Biochemist: The target is major sperm protein from Strongyloidea: MAEPSKPTQPTEEKSEKITPEKALSVDPDCAYFNVTGGKSDHMLVNLGEGRLAVKIRCSNNNLYRVSPSAMFIEAGQCQNLVVIRSAGPARSDKLILQFLQCDKDVEDCKEFFKQADKNGLKPETLRITLRMVGDKGYRVIPSREVTDDAIS

The starting design is a 91-residue minibinder: NKVEKQLLNAADQFLKFLKRQAKKKKNPERKIRLVRRRFKRFEKKIKKRFPKLQKLNKKEKRKQFRKTVKKIQKKLREVIEEVEEEDKKEN

Folding the sequences together gives this model.
């Protein structure tokens, strides 16, 4: 006897909600390092229509340095971010990329974030996961997902 | 025109990124050739869309910009994986 595979789900056929996309995009959003250290490159893209101020925070400043640690990205532009790990014990860490809209007349990015914090303005965030070599979570695409039809 | 320039700049920056990753691997000249071959074909597909893109209004152009950047990012991840698989083969 075949069993019903699914009770009716009231939300199954509803219209897709348009979820606001974040103005900043990062790719790759994960990096892999050896205990001897290394460098990783990440591309930031401003997908929005206004200028972004970006500041980078790390869960472990003893192991990781970033360049640049603060930056402006104009609408539609890209910026390279370099992550550098010193030699040290294996562990998982993260970078938090904080970002805010800003006017063109803002000149000091770190000061801008200080003033925003004083005024209670909370930045949006993105994460870069910092992992060890051998943890392959960088690209996991289930084989069942529909492939982009742009490839024919 | 502004969106087309932004797409070309993004594609160029991602290609430079891929070349930097390839330079870190064994036999970097071979991996750089792989990167160029894969990305050049993809870049041609992006450019073929420019005439239609030019005729869209500002809102639709921005929507297509976002979609195209996501496709570039997906392609970047695919090429990185291919470079790493080639590197594993070279002991």

Where does it sit?

Structural biologist: Its helices 1 and 3 lie across the target's strands, covering hydrophobic M43 and V45, neighboring L47 in a loop, and acidic D27 and D41. The structures and all effects on binding are computed, so they are presumably reasonable guesses, but none is measured.

Biochemist: What do N9F and F17R do to the starting binder, our initial baseline?

Structural biologist: They are predicted to impair binding severely, leaving no reliable pose. In the baseline, N9 hydrogen-bonds to target Q77, and F17 rests against target D41, H42 and M43. Arginine may suit that ring's niche poorly, but either edit could be responsible.

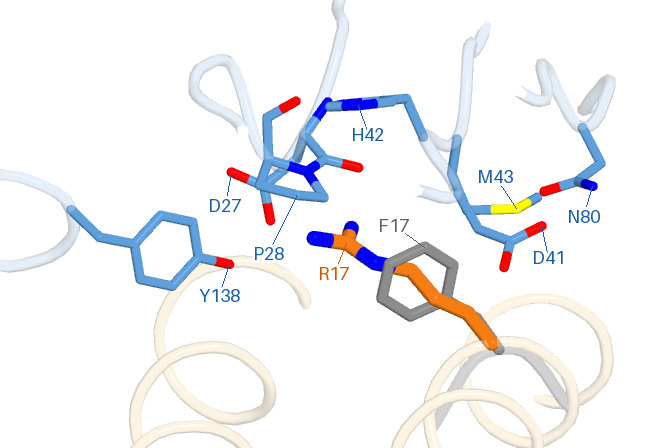
F17R overlaid on the baseline pose near target D41, H42 and M43, with the old side chain gray, the new one orange and target residues blue. In every panel, a dashed line is a polar contact in that particular model; the discussion ignores those that don't recur across predictions.

Biochemist: And F17V with R66T?

Structural biologist: The predicted effect is strongly negative, and the binder's placement becomes uncertain. R66 only grazes target E21 and L47, so I suspect valine is too small to replace F17's ring, though the edits aren't separated.

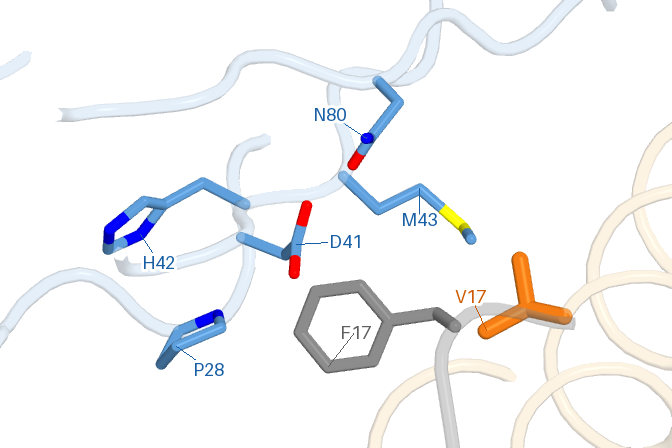
F17V beside target D41, H42 and M43.

Biochemist: How about F65L alone?

Structural biologist: That is predicted to impair binding greatly. F65, on helix 3, lies against target L47 and G76; with leucine, no dependable pose emerges. Glycine leaves the backbone exposed, and a flat ring probably covers it better than a branched chain.

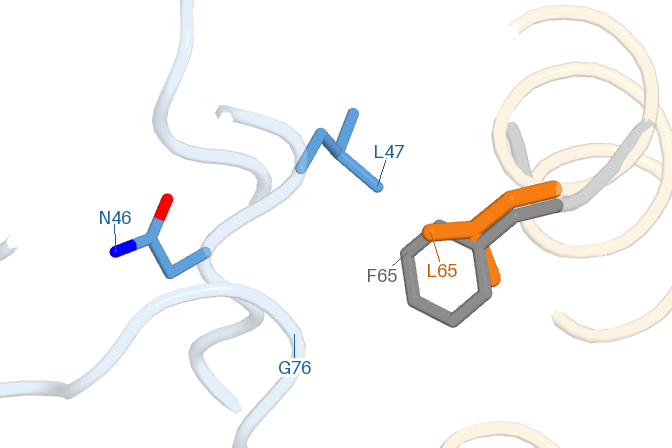
F65L overlaid on the baseline pose near target L47 and G76.

Biochemist: What comes of A10V and E84D?

Structural biologist: A large predicted improvement in binding, making this the baseline. On helix 1, A10 hardly reaches target C78, whereas valine packs against it, plausibly filling a gap. Position 84 has no consistent target contact either way, so A10V is the likelier cause.

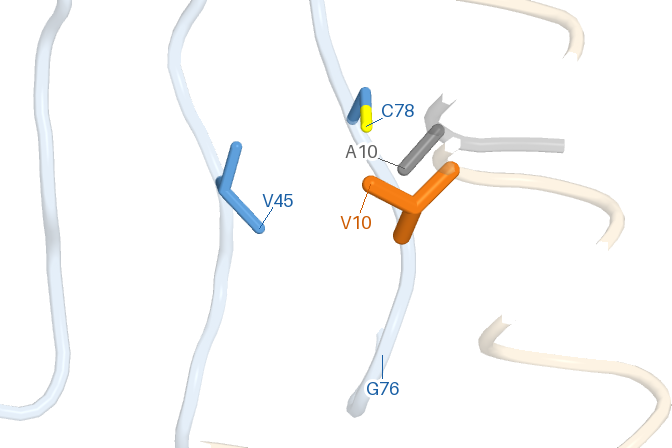
A10V beside target V45, G76 and C78.

Biochemist: What about Q21I, further along helix 1?

Structural biologist: The predicted effect is negative. Glutamine brushes target D41, while isoleucine makes no lasting contact. Elsewhere, N9 loses its hydrogen bond to target Q77, and K70 its salt bridge to target E21. Why those distant contacts change is unclear.

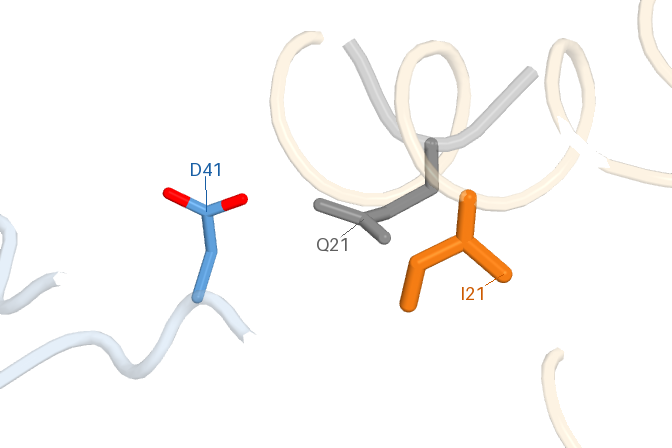
Q21I near target D41.

Biochemist: And Q21Y together with Q73R?

Structural biologist: This pair is predicted to improve binding, and both edits carry forward. Q73 hydrogen-bonds to target S25; arginine instead lies against S25 and D27 and forms a salt bridge with D27. Binder K58 also gains one with target E49. Y21 has no regular contact, so charge pairing seems the better explanation, though it isn't isolated.

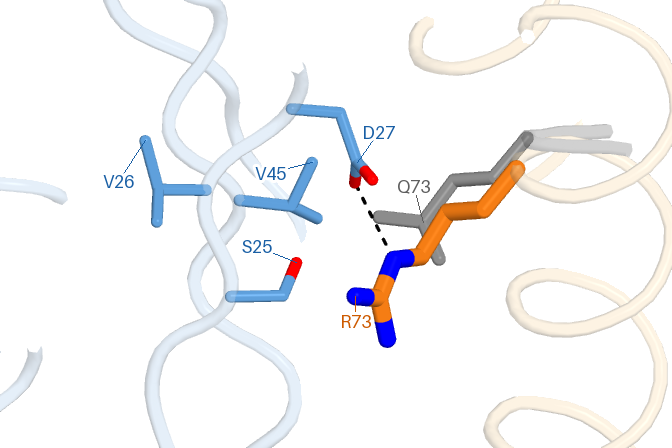
Q73R beside target S25 and D27.

Biochemist: How does a trial of F14Y and R62Q fare?

Structural biologist: It is predicted to impair binding, so the baseline stays. Tyrosine keeps F14's packing on target M43 and V45 and adds a hydrogen bond to target D27. Q62 keeps R62's hydrogen bond to the target backbone at L47 but loses the one at G48, while binder R66 gains one at L47. These contacts don't reveal which edit is costly.

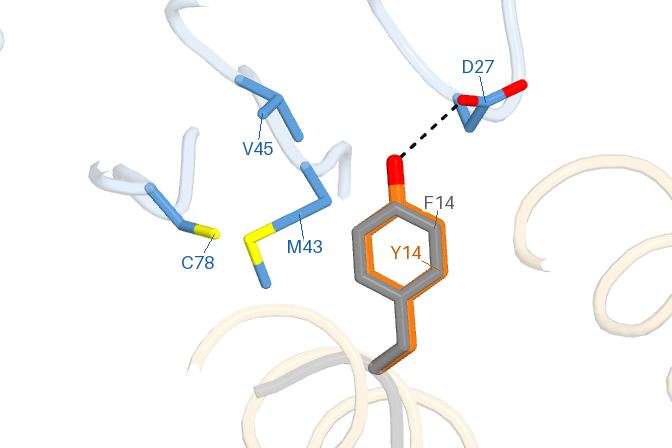
F14Y beside target D27, M43 and V45.

Biochemist: What happens with K26L and R73E?

Structural biologist: The predicted effect is heavily negative, with no trustworthy pose. K26 sits in a binder loop without persistent target contact. R73E replaces the partner of target D27 with a like charge, so repulsion is the probable cause.

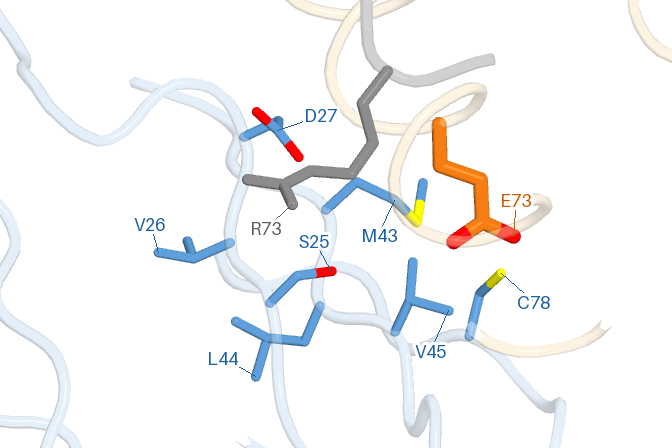
R73E overlaid on the baseline pose near target S25 and D27.

Biochemist: And R62Q by itself?

Structural biologist: Its predicted effect is positive, and it joins the baseline. Like arginine, glutamine packs against target E49 and bonds to the L47 backbone, though not to G48. Binder R66 and K24 gain hydrogen bonds to the target backbone at L47 and K39 respectively, while K58 loses its salt bridge. The shorter side chain may let the binder settle better.

This also implicates F14Y in the earlier loss, perhaps because its hydroxyl is costly to bury beside a hydrophobic patch.

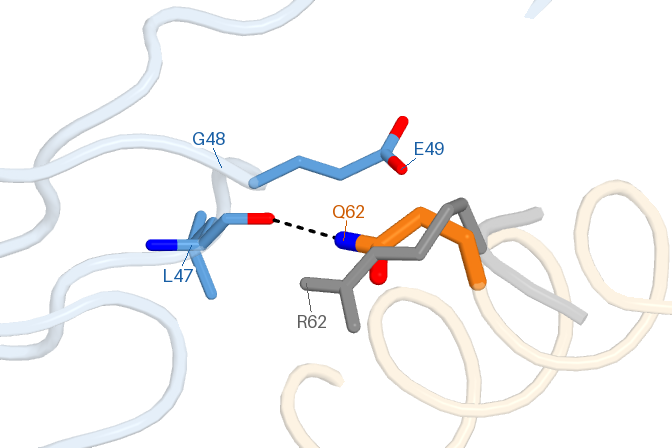
R62Q beside target L47, G48 and E49.

Biochemist: What about Q6T with F65S?

Structural biologist: They are predicted to impair binding sharply, and no clear pose survives. In the baseline, Q6 hydrogen-bonds to the backbone of target A75 and rests on G76. Threonine may be too short for that, but given the leucine result, losing F65's ring could well suffice.

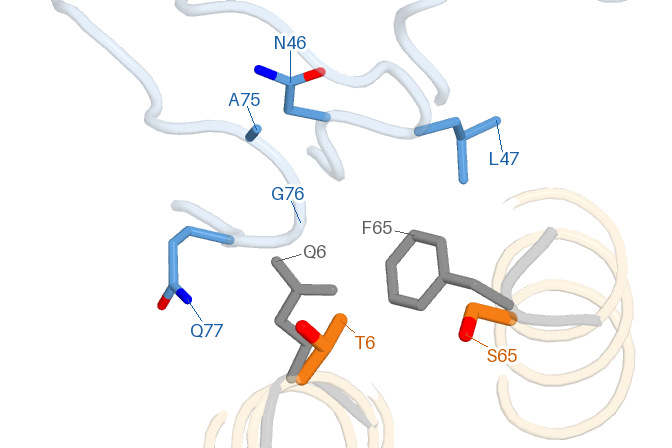
Q6T and F65S overlaid on the baseline pose near target L47, A75 and G76.

Biochemist: And K25L with N91Q, both in binder loops?

Structural biologist: Predicted binding is essentially unchanged, so neither is kept. Neither original residue holds onto the target. L25 merely skims target R139, Q91 stays free, and binder Q13 loses its packing on target M43.

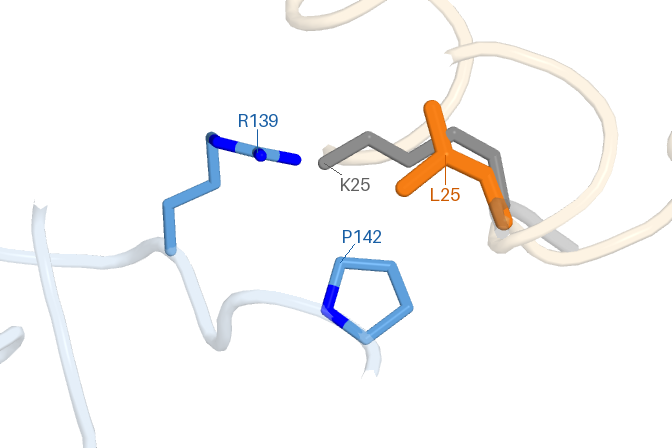
K25L near target R139 and P142, with the old binder overlaid on the new pose.

Biochemist: What do N9V and K24T do?

Structural biologist: Their predicted effect is negative. Valine cannot make N9's hydrogen bond and scarcely meets target Q77. Threonine gives up both K24's salt bridge to target D41 and its bond to the K39 backbone. Either loss could matter.

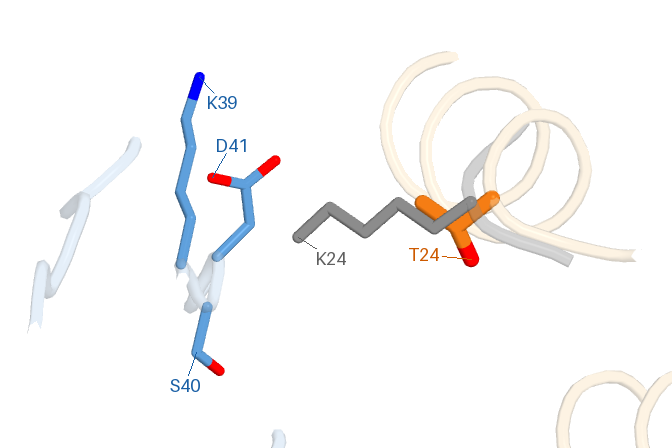
K24T near target K39, S40 and D41.

Biochemist: How about K25L with L76F?

Structural biologist: The predicted effect is neutral, and the baseline stands. F76 extends leucine's packing on target D27 to P28, position 25 has no stable contact, and K24 loses its bond to the target backbone. The extra bulk brings no evident net benefit.

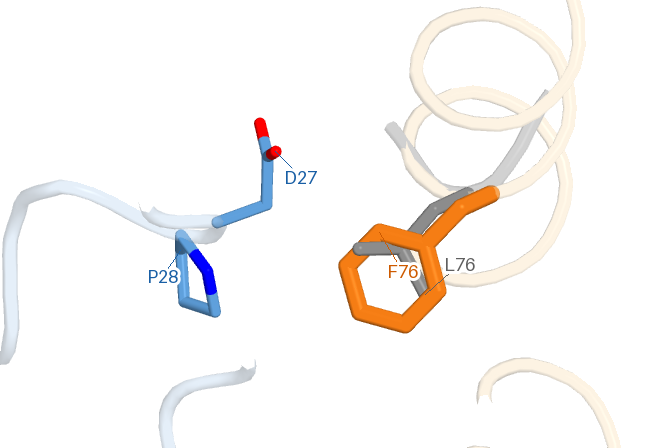
L76F beside target D27 and P28.

Biochemist: And K5R plus K89R?

Structural biologist: Binding is predicted to stay about the same, so they are dropped. Both edits preserve charge, and neither position engages the target before or after.

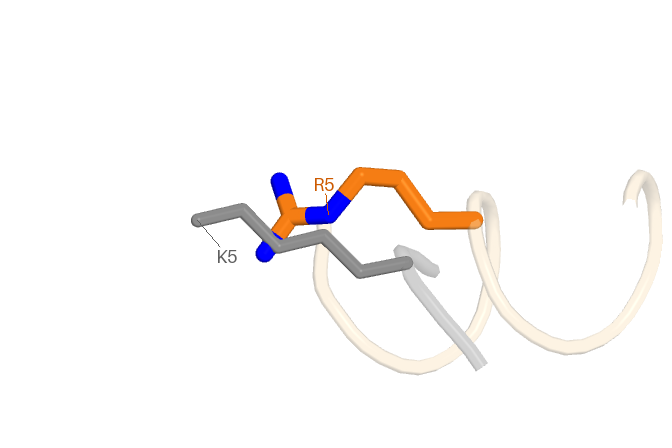
K5R, with no target residue close enough to draw.

Biochemist: What about R20K and D84N?

Structural biologist: That trial is predicted to impair binding. R20 forms a salt bridge with target D41 and a hydrogen bond with target N80. Lysine keeps the bridge but misses N80, and position 84 remains out of contact. Arginine's branched tip seems better able to serve both partners, though D84N may contribute.

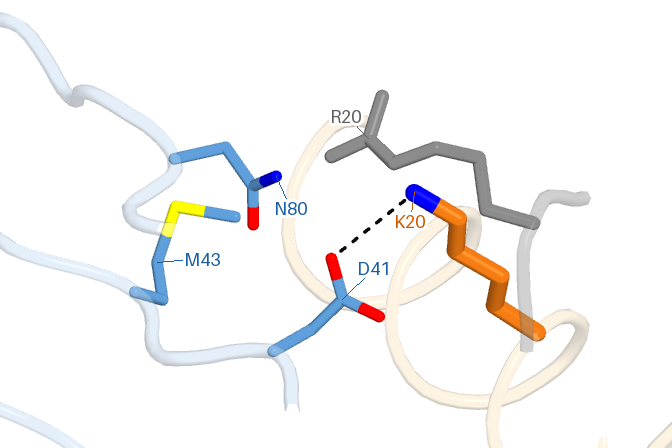
R20K beside target D41, M43 and N80.

Biochemist: And R20Q alone?

Structural biologist: The predicted effect is very negative. Glutamine holds neither target D41 nor N80. Together with the lysine result, this suggests that both charge and reach matter.

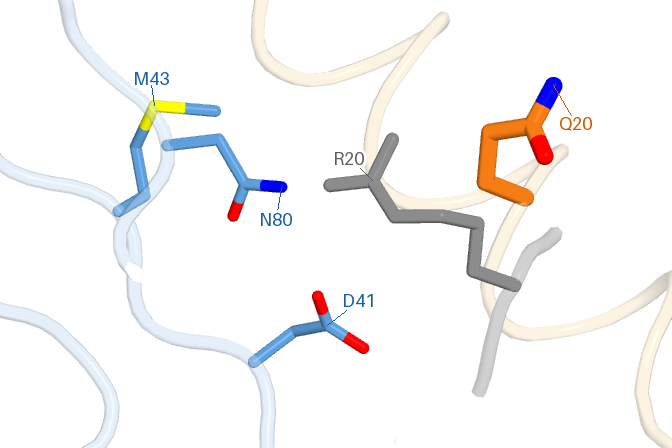
R20Q near target D41, M43 and N80.

Biochemist: Which design comes out best overall?

Structural biologist: The one carrying A10V, Q21Y, R62Q, Q73R and E84D. It has a confidently modelled interface and is predicted to bind far better than the start: NKVEKQLLNVADQFLKFLKRYAKKKKNPERKIRLVRRRFKRFEKKIKKRFPKLQKLNKKEKQKQFRKTVKKIRKKLREVIEEVDEEDKKEN

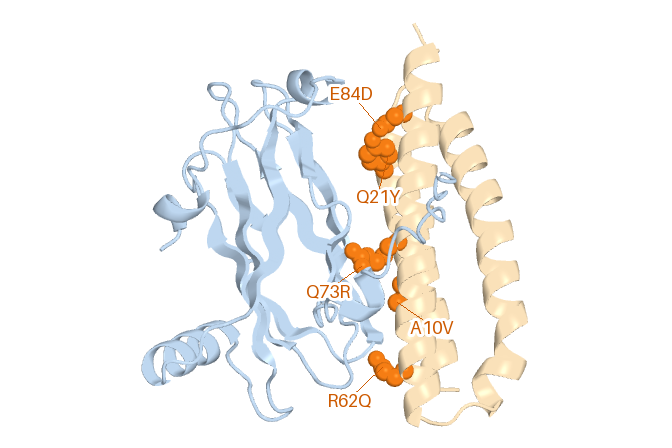
The whole final complex, with the target pale blue, the binder pale orange and side chains that differ from the start as orange spheres.

Biochemist: So what does this target want from a binder?

Structural biologist: The predictions favor a hydrophobic center: F14 over target M43 and V45, F65 over L47 and G76, and probably F17 over H42 and M43 and V10 against C78. Around it, they favor positive side chains facing the target's aspartates, with R20 and K24 at D41, and R73 and R77 at D27. At the edges, Q62 suits the target's L47 loop, while Q6 and N9 supply hydrogen bonds, though neither is tested alone.

They argue against shrinking F65 or F17, adding a hydroxyl at 14, placing isoleucine at 21, replacing R20, or facing target D27 with an acid. The edits tried in the binder's loops and near its ends offer no predicted gain.